Interviewer: The target is the uncharacterized protein y4bD/y4pK from Sinorhizobium fredii, possibly just one domain of it: MRIEFEVTHPFHPWRGQRFVLSTRKQNWGEDRVMFYDADGRLRSLLASWTDVAAPDVFIQIAAGRSFVRPDDLATLAALIEQIERSHGG

The starting binder is an antibody Fv, numbered sequentially along each chain: VH: EVQLVQSGAEVKKPGESLKISCKGSGYNFKYSRIGWVRQMPGKGLEWMGIIATDVSVKRYSPSFQGQVTISADKSISTAYLQWSSLKASDTAMYYCARYVNVPNVPKEEDYWGQGTLVTVSS VL: QSVLTQPPSVSGAPGQRVTISCTGSSSNDDAYDDVHWYQQLPGTAPKLLIYGNKYRPSGVPDRFSGSKSGTSASLAITGLQSEDEADYYCQSFYLGAELYVFGGGTKLTVL

Structure prediction before any mutation:
């Protein structure tokens, strides 16, 4: 699966540029993204300087409720059905 | 074309306030950053601080934290550097400079203002 | 407190090659990002000479070149001309403090 990230640090020279994640290294208390730049060189940045760790709002609604009530699941299922009907329309 | 035009030279006395400006034209970039650079007579370049004008976030070099204020007015594409109380040691040339990133191209463009000479003497 | 270290001066005769070094104070590859070089002619604002370690902006002659290895970067000027007499500064984004840093500058004298 191809995962992209954007450099989000407000002062980093590459702010706003997007790269394809090659691998993510979580060693020795560091969390780094590895990627290839336009010249094909392998580079790294702190993951916190990118949006790679930012939760997807939809996944956060569904997954961040690890103790989801049945009513919440029914509400989510109804919303998904509504979205599917409008796109099929 | 991008241009940075700075306000004119200033002659001030110690204790006076001052606000100098850096007006951009040809400005159309989302991720623009304006930095201020001091060059004391006969000395090298020193970064004073920077503002990301689109989000109004700023950062100061430790040597300048609390010594100056950096700000911007996006509506007129202008960045500012100001002192509440000038010292003789503030006598220097002050440059503004900006970077523009082109998305998905890892290159850097920058442009410098012409400089503002600030002289602080009794 | 980290600085980019440059020799205070270098010199060369017309037509010769000179290099100017720029060394970071940290051995960590992530302490400093790509290195940029600026030329400041007497009485003028600095001008971007090399960006991203090695790329020349439009209008910069190919006798100017840059390279970077580890924490050390180098500006090379071949075919030295009298108009090259200027101050040269390296600059990078210091990752630890998350802000830009200039080297101390190098005065190039053409003999």

What does the site look like?

Designer: A target loop from His9 to Arg15 carries several ring side chains and leads into Gly16 and Gln17. The site also includes Trp49, the basic Arg32, Arg41 and Arg43, and the acidic Glu6 and Asp39. All structures and binding changes here are computed, and none is confirmed by measurement.

Interviewer: The first candidate changes light-chain Asp33 to His, in CDR-L1. What does the aspartate touch, and what happens?

Designer: The starting design has no reliable placement on the target, so its contacts are unknown. Predicted affinity stays about level, the placement remains uncertain, and the mutation is dropped.

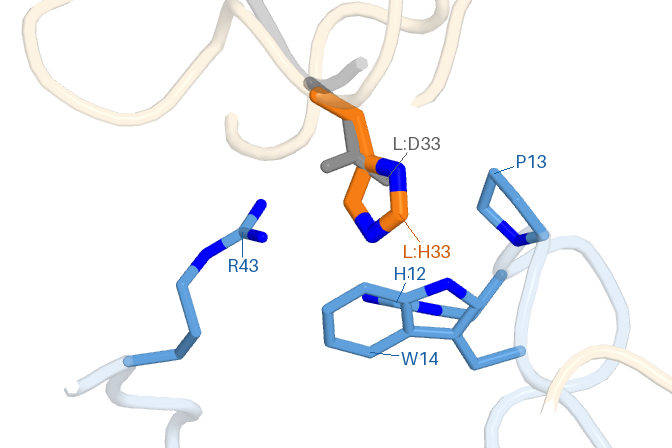
Light-chain Asp33 to His, with the old side chain gray, the new one orange, and target His12, Pro13, Trp14 and Arg43 blue. Here and below, any dashes link polar atoms that lie close in one sampled model; some don't hold up in repeat predictions, and the text doesn't count them.

Interviewer: What about heavy-chain Tyr31 to Thr, in CDR-H1?

Designer: It comes out about even in the prediction. Neither version settles on the target clearly enough to interpret, and tyrosine stays.

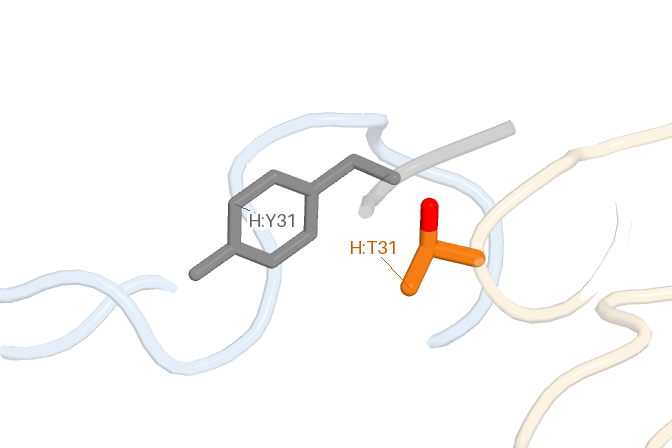
Heavy-chain Tyr31 to Thr, with no target residue near enough to show.

Interviewer: And heavy-chain Asn101 to Glu, in CDR-H3?

Designer: This candidate is predicted to bind more weakly and is discarded. A longer, negatively charged side chain may be unwelcome here, but there is no dependable structure to support that.

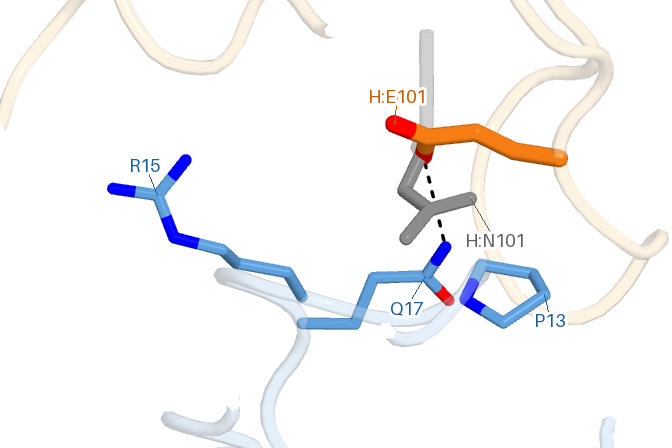
Heavy-chain Asn101 to Glu, with target Pro13, Arg15 and Gln17.

Interviewer: Next come heavy-chain Val57 to Glu in CDR-H2, heavy-chain Asn101 to Thr and Val102 to Ile in CDR-H3, and light-chain Tyr32 to Gly in CDR-L1. How do they fare together?

Designer: Predicted affinity rises, and this becomes the parent sequence, on which further candidates are built. The antibody now has a defined pose. Heavy-chain Thr101 hydrogen-bonds to the backbone of target Arg15 and rests against target Gln17, which heavy-chain Ile102 just grazes. Heavy-chain Glu57 lies against target Phe11, while light-chain Gly32 makes no lasting contact. Threonine's short, neutral side chain may suit a close approach to the target backbone, but no single mutation can take the credit.

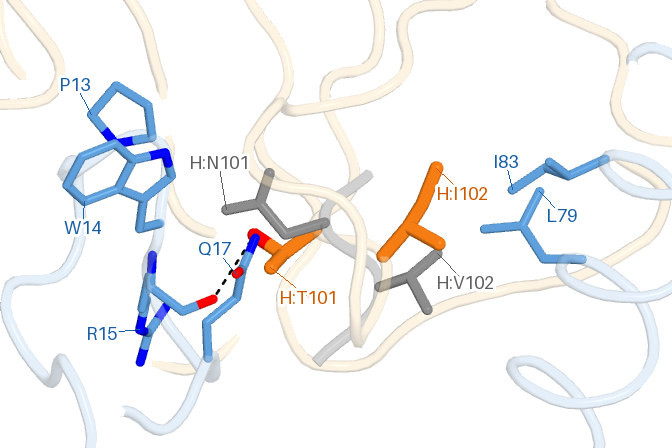
Heavy-chain Asn101 to Thr and Val102 to Ile, with target Pro13, Trp14, Arg15 and Gln17.

Interviewer: What if heavy-chain Tyr27 to Ser and Arg33 to Met, in CDR-H1, join light-chain Leu95 to Trp and Tyr100 to Ser, in CDR-L3?

Designer: Heavy-chain Tyr27 has no stable partner, and heavy-chain Arg33 skims the target loop around His12. Light-chain Leu95 sits against target Trp49, and light-chain Tyr100 brushes target Phe11 and Pro13. The candidate comes out behind in the prediction and is set aside. Its pose is uncertain, so contacts cannot show which mutation is responsible.

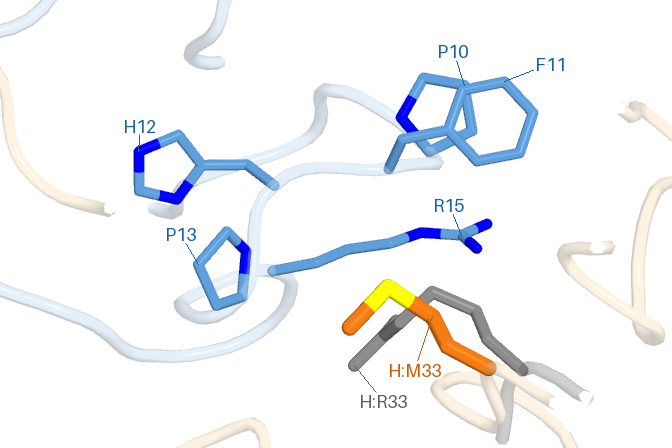
Heavy-chain Arg33 to Met, with target Pro10 through Pro13 and Arg15.

Interviewer: How about light-chain Leu95 to Glu alone, replacing that neighbor of target Trp49?

Designer: Predicted affinity hardly moves, so leucine remains. Glutamate keeps the Trp49 contact and adds a salt bridge to target Arg32, but heavy-chain Thr101 and Val105 lose contacts with target Gln17. The gains and losses may cancel.

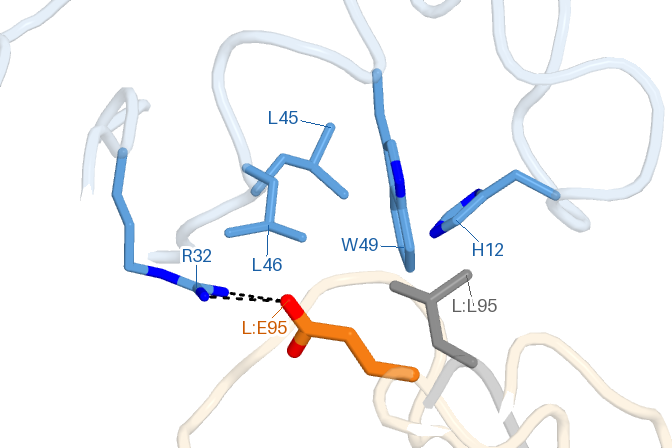
Light-chain Leu95 to Glu, with target His12, Arg32 and Trp49.

Interviewer: And heavy-chain Phe29 to Gln, in CDR-H1?

Designer: The phenylalanine has no persistent contact with the target. The mutation is expected to enhance affinity and enters the parent sequence. Glutamine makes no lasting contact either. Elsewhere, light-chain Phe93 now meets target Trp49 and light-chain Tyr100 meets target Pro13, while heavy-chain Glu57 eases off target Phe11. The effect seems indirect, perhaps through loop shape, since local contacts do not explain it.

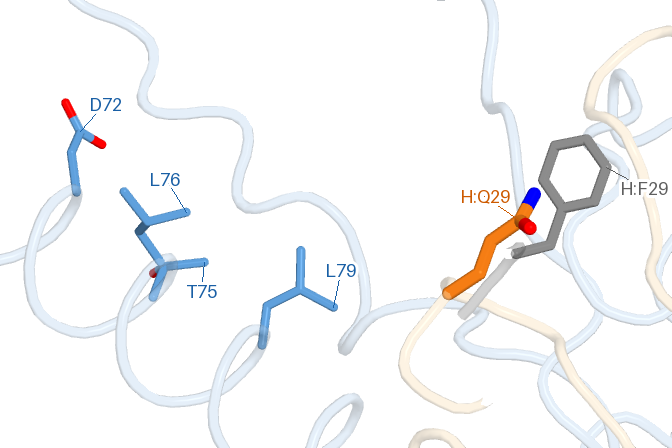
Heavy-chain Phe29 to Gln, with target Asp72, Thr75, Leu76 and Leu79.

Interviewer: Consider heavy-chain Glu57 to Leu, Asn104 to Glu and Glu108 to Thr, with light-chain Asp30 to Gly. What is being replaced?

Designer: Heavy-chain Glu57 grazes target Pro10 and Phe11. In CDR-H3, the Asn104 backbone hydrogen-bonds to target Gln17, and Glu108 leans on target Pro13. In CDR-L1, Asp30 forms a salt bridge with target Arg32 and bonds through its backbone to target Arg43.

Predicted affinity falls, and none of these is kept. Heavy-chain Leu57 meets target Pro10, but heavy-chain Glu104 disengages and Thr108 makes only glancing contact. Light-chain Gly30 keeps the backbone bond without the salt bridge, and light-chain Asp29 and Asp33 lose their bridges to target Arg41. Loosening either loop could account for the result.

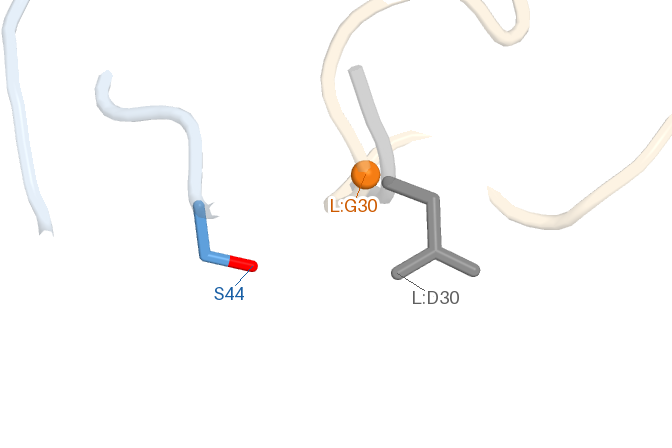
Light-chain Asp30 to Gly, with target Ser44.

Interviewer: Another candidate combines heavy-chain Tyr31 to Thr and Glu108 to Thr with light-chain Asp29 to Ile and Asp30 to Gly. What happens?

Designer: Heavy-chain Glu108 and light-chain Asp30 start as just described. Heavy-chain Tyr31 hydrogen-bonds to target Glu6 and lies along target Arg15 and Gly16. Light-chain Asp29 pairs with target Arg41, and its backbone bonds to target Arg43 and Ser44.

The candidate is predicted to bind far more weakly and is dropped. No reliable pose remains. Removing acidic residues beside target arginines is a plausible cause, as is losing the tyrosine, whose earlier neutral replacement came in a design without a settled pose.

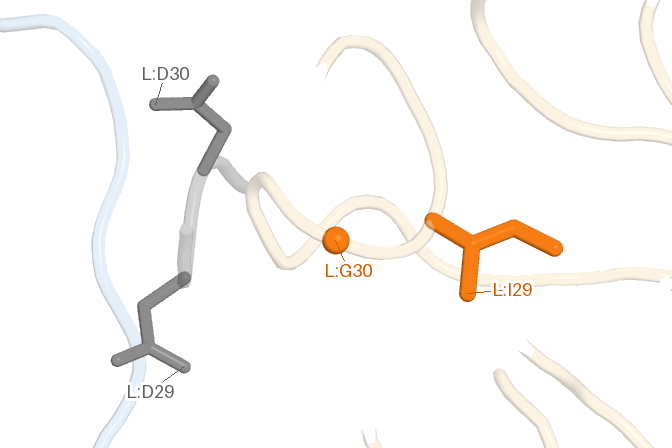
Light-chain Asp29 to Ile and Asp30 to Gly, with no target residue near enough to show.

Interviewer: What about light-chain Asn53 to Asp, in CDR-L2, with light-chain Leu95 to Glu?

Designer: The asparagine lightly touches target Arg41, and the leucine contacts target Trp49. The prediction is essentially a tie, so the parent sequence stands. The new aspartate still only grazes Arg41, while the glutamate again bridges to target Arg32. Heavy-chain Lys30 gains contacts near the target's C-terminus, but light-chain Asp29 and Asp33 lose their Arg41 bridges, suggesting another even trade.

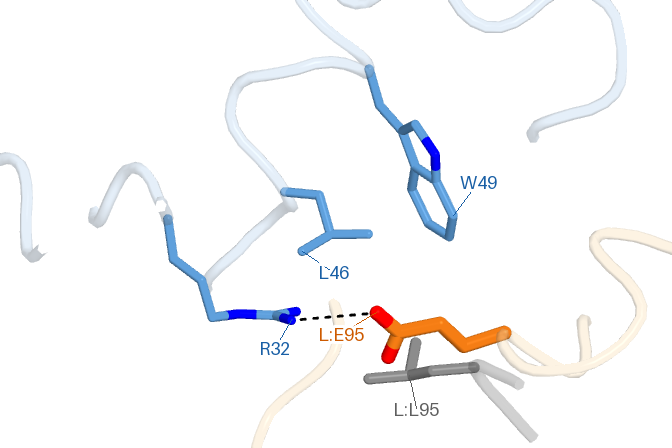
Light-chain Leu95 to Glu, with target Arg32, Leu46 and Trp49.

Interviewer: Also in CDR-L2, what do light-chain Lys54 to Asp and Tyr55 to Lys do?

Designer: Beforehand, the lysine just reaches target Asp39 and the tyrosine hydrogen-bonds to it. The pair comes out slightly ahead in the prediction and is carried forward. Light-chain Lys55 forms a salt bridge with Asp39, while light-chain Asp54 has no stable partner. The positive charge may be better placed at 55, though the two mutations are not separated.

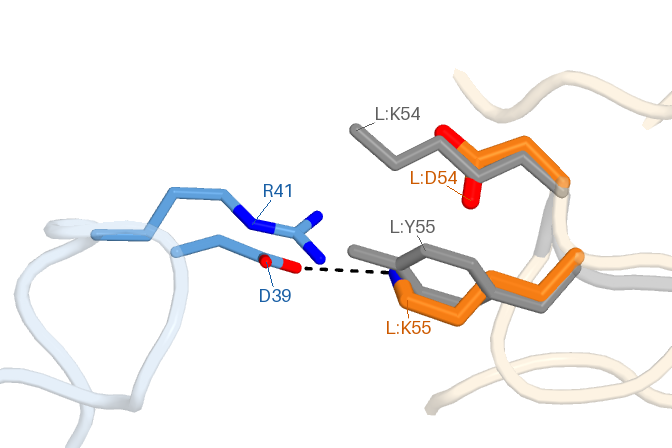
Light-chain Lys54 to Asp and Tyr55 to Lys, with target Asp39 and Arg41.

Interviewer: Now take heavy-chain Arg33 to Met, Lys58 to Ile and Glu108 to Ser, plus light-chain Leu95 to Glu. How does that compare?

Designer: On the heavy chain, Arg33 now hydrogen-bonds to the backbone of target His12, Lys58 in CDR-H2 brushes target Phe11, and Glu108 rests on target Pro13. Light-chain Leu95 still contacts target Trp49.

Predicted affinity probably falls, so the parent sequence is retained. Methionine settles against Phe11 without the hydrogen bond, isoleucine stays peripheral, and serine loses Pro13. The new glutamate bonds to target His12 and Arg32, and CDR-H1 gains contacts near the target's C-terminus. These may not make up for heavy-chain Thr101 losing its hold on target Arg15 and Gln17.

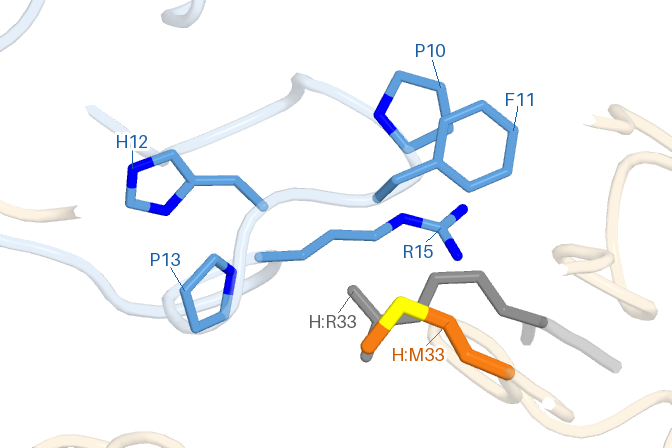
Heavy-chain Arg33 to Met, with target Phe11, His12 and neighboring loop residues.

Interviewer: What if only heavy-chain Arg33 to Met and light-chain Leu95 to Glu are made, from those same starting contacts?

Designer: That pair is expected to reduce affinity and is not kept. Glutamate again bridges to target Arg32, and methionine trades the bond to target His12 for contact with target Phe11. Light-chain Tyr100 also gains contact with Phe11, but heavy-chain Ile102 and Asn104 lose backbone bonds to target Gln17. Because the glutamate alone is about neutral in an earlier parent sequence, suspicion falls on methionine, whose side chain cannot donate a hydrogen bond.

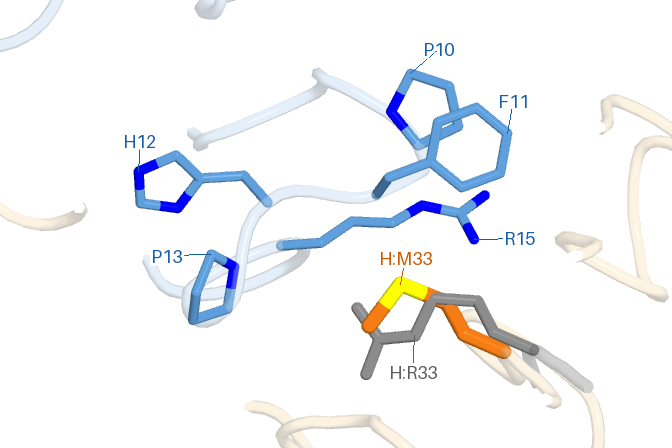
Heavy-chain Arg33 to Met, with target Pro10, Phe11, His12, Pro13 and Arg15.

Interviewer: And heavy-chain Lys58 to Trp, where the lysine brushes target Phe11?

Designer: Predicted binding is about unchanged, and lysine stays. Even the large ring scarcely reaches Phe11, which suggests a peripheral position. Heavy-chain Lys30 and Tyr31 gain contacts with target His87, while hydrogen bonds to target His12 and Arg43 are lost.

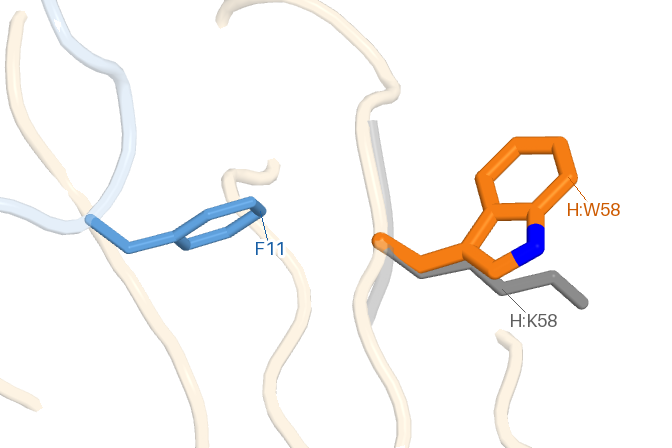
Heavy-chain Lys58 to Trp, with target Phe11.

Interviewer: What about light-chain Asp30 to Gly with Ala31 to Asp, in CDR-L1?

Designer: In this parent sequence, light-chain Asp30 hydrogen-bonds to target His12 and, through its backbone, to target Arg43. The alanine nestles against target Trp14. Predicted affinity falls sharply, and the candidate is rejected.

The pose shifts. Light-chain Asp31 gains a salt bridge to target Arg32 and backbone bonds to target His12 and Ser44, but the glycine makes only faint contact. Heavy-chain Ile102, Asn104 and Val105 all lose their bonds to target Gln17. Reshaping CDR-L1 may pull CDR-H3 out of position, though either mutation could be responsible.

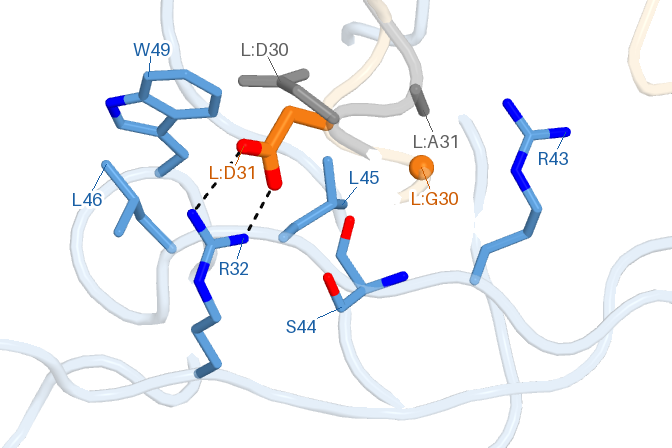
Light-chain Asp30 to Gly and Ala31 to Asp, with target Arg32, Arg43, Ser44 and Trp49.

Interviewer: Which design is best overall?

Designer: It carries heavy-chain Phe29 to Gln, Val57 to Glu, Asn101 to Thr and Val102 to Ile, with light-chain Tyr32 to Gly, Lys54 to Asp and Tyr55 to Lys. It is predicted to bind far more tightly than the start, with moderate confidence in the modelled interface. Its sequence is: VH: EVQLVQSGAEVKKPGESLKISCKGSGYNQKYSRIGWVRQMPGKGLEWMGIIATDVSEKRYSPSFQGQVTISADKSISTAYLQWSSLKASDTAMYYCARYVTIPNVPKEEDYWGQGTLVTVSS VL: QSVLTQPPSVSGAPGQRVTISCTGSSSNDDAGDDVHWYQQLPGTAPKLLIYGNDKRPSGVPDRFSGSKSGTSASLAITGLQSEDEADYYCQSFYLGAELYVFGGGTKLTVL

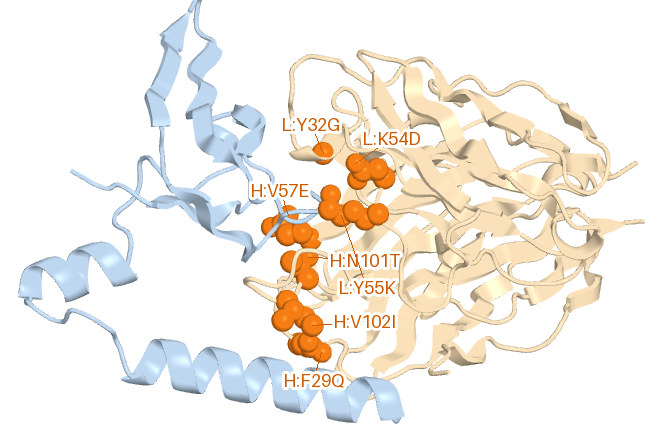
The final complex, with the target pale blue, the binder pale orange, and side chains that differ from the start as orange spheres.

Interviewer: So what does this target want from a binder?

Designer: The predictions favor a close fit around target residues 9 to 17. On the heavy chain, that means a small polar threonine at 101, a hydrogen-bonding arginine at 33, and a CDR-H3 backbone positioned to bond with target Gln17. In the model, heavy-chain Tyr31 and Asp54 engage target Arg15, while heavy-chain Ile50, Ala52 and Arg59 surround target Phe11.

On the light chain, they favor keeping Asp29, Asp30 and the small Ala31 beside target Arg43, His12 and Trp14, with a slight preference for the pair that puts lysine at 55 opposite target Asp39. Light-chain Asp34 pairs with Arg43, and light-chain Phe93, Leu95 and Glu98 cover target Trp49.

They disfavor glutamate at heavy-chain 101 and combinations containing methionine at heavy-chain 33 or glycine at light-chain 30. An added salt bridge to target Arg32 brings no predicted gain in these candidates, so avoid pursuing it at the expense of the hydrogen bonds to target His12 and Gln17.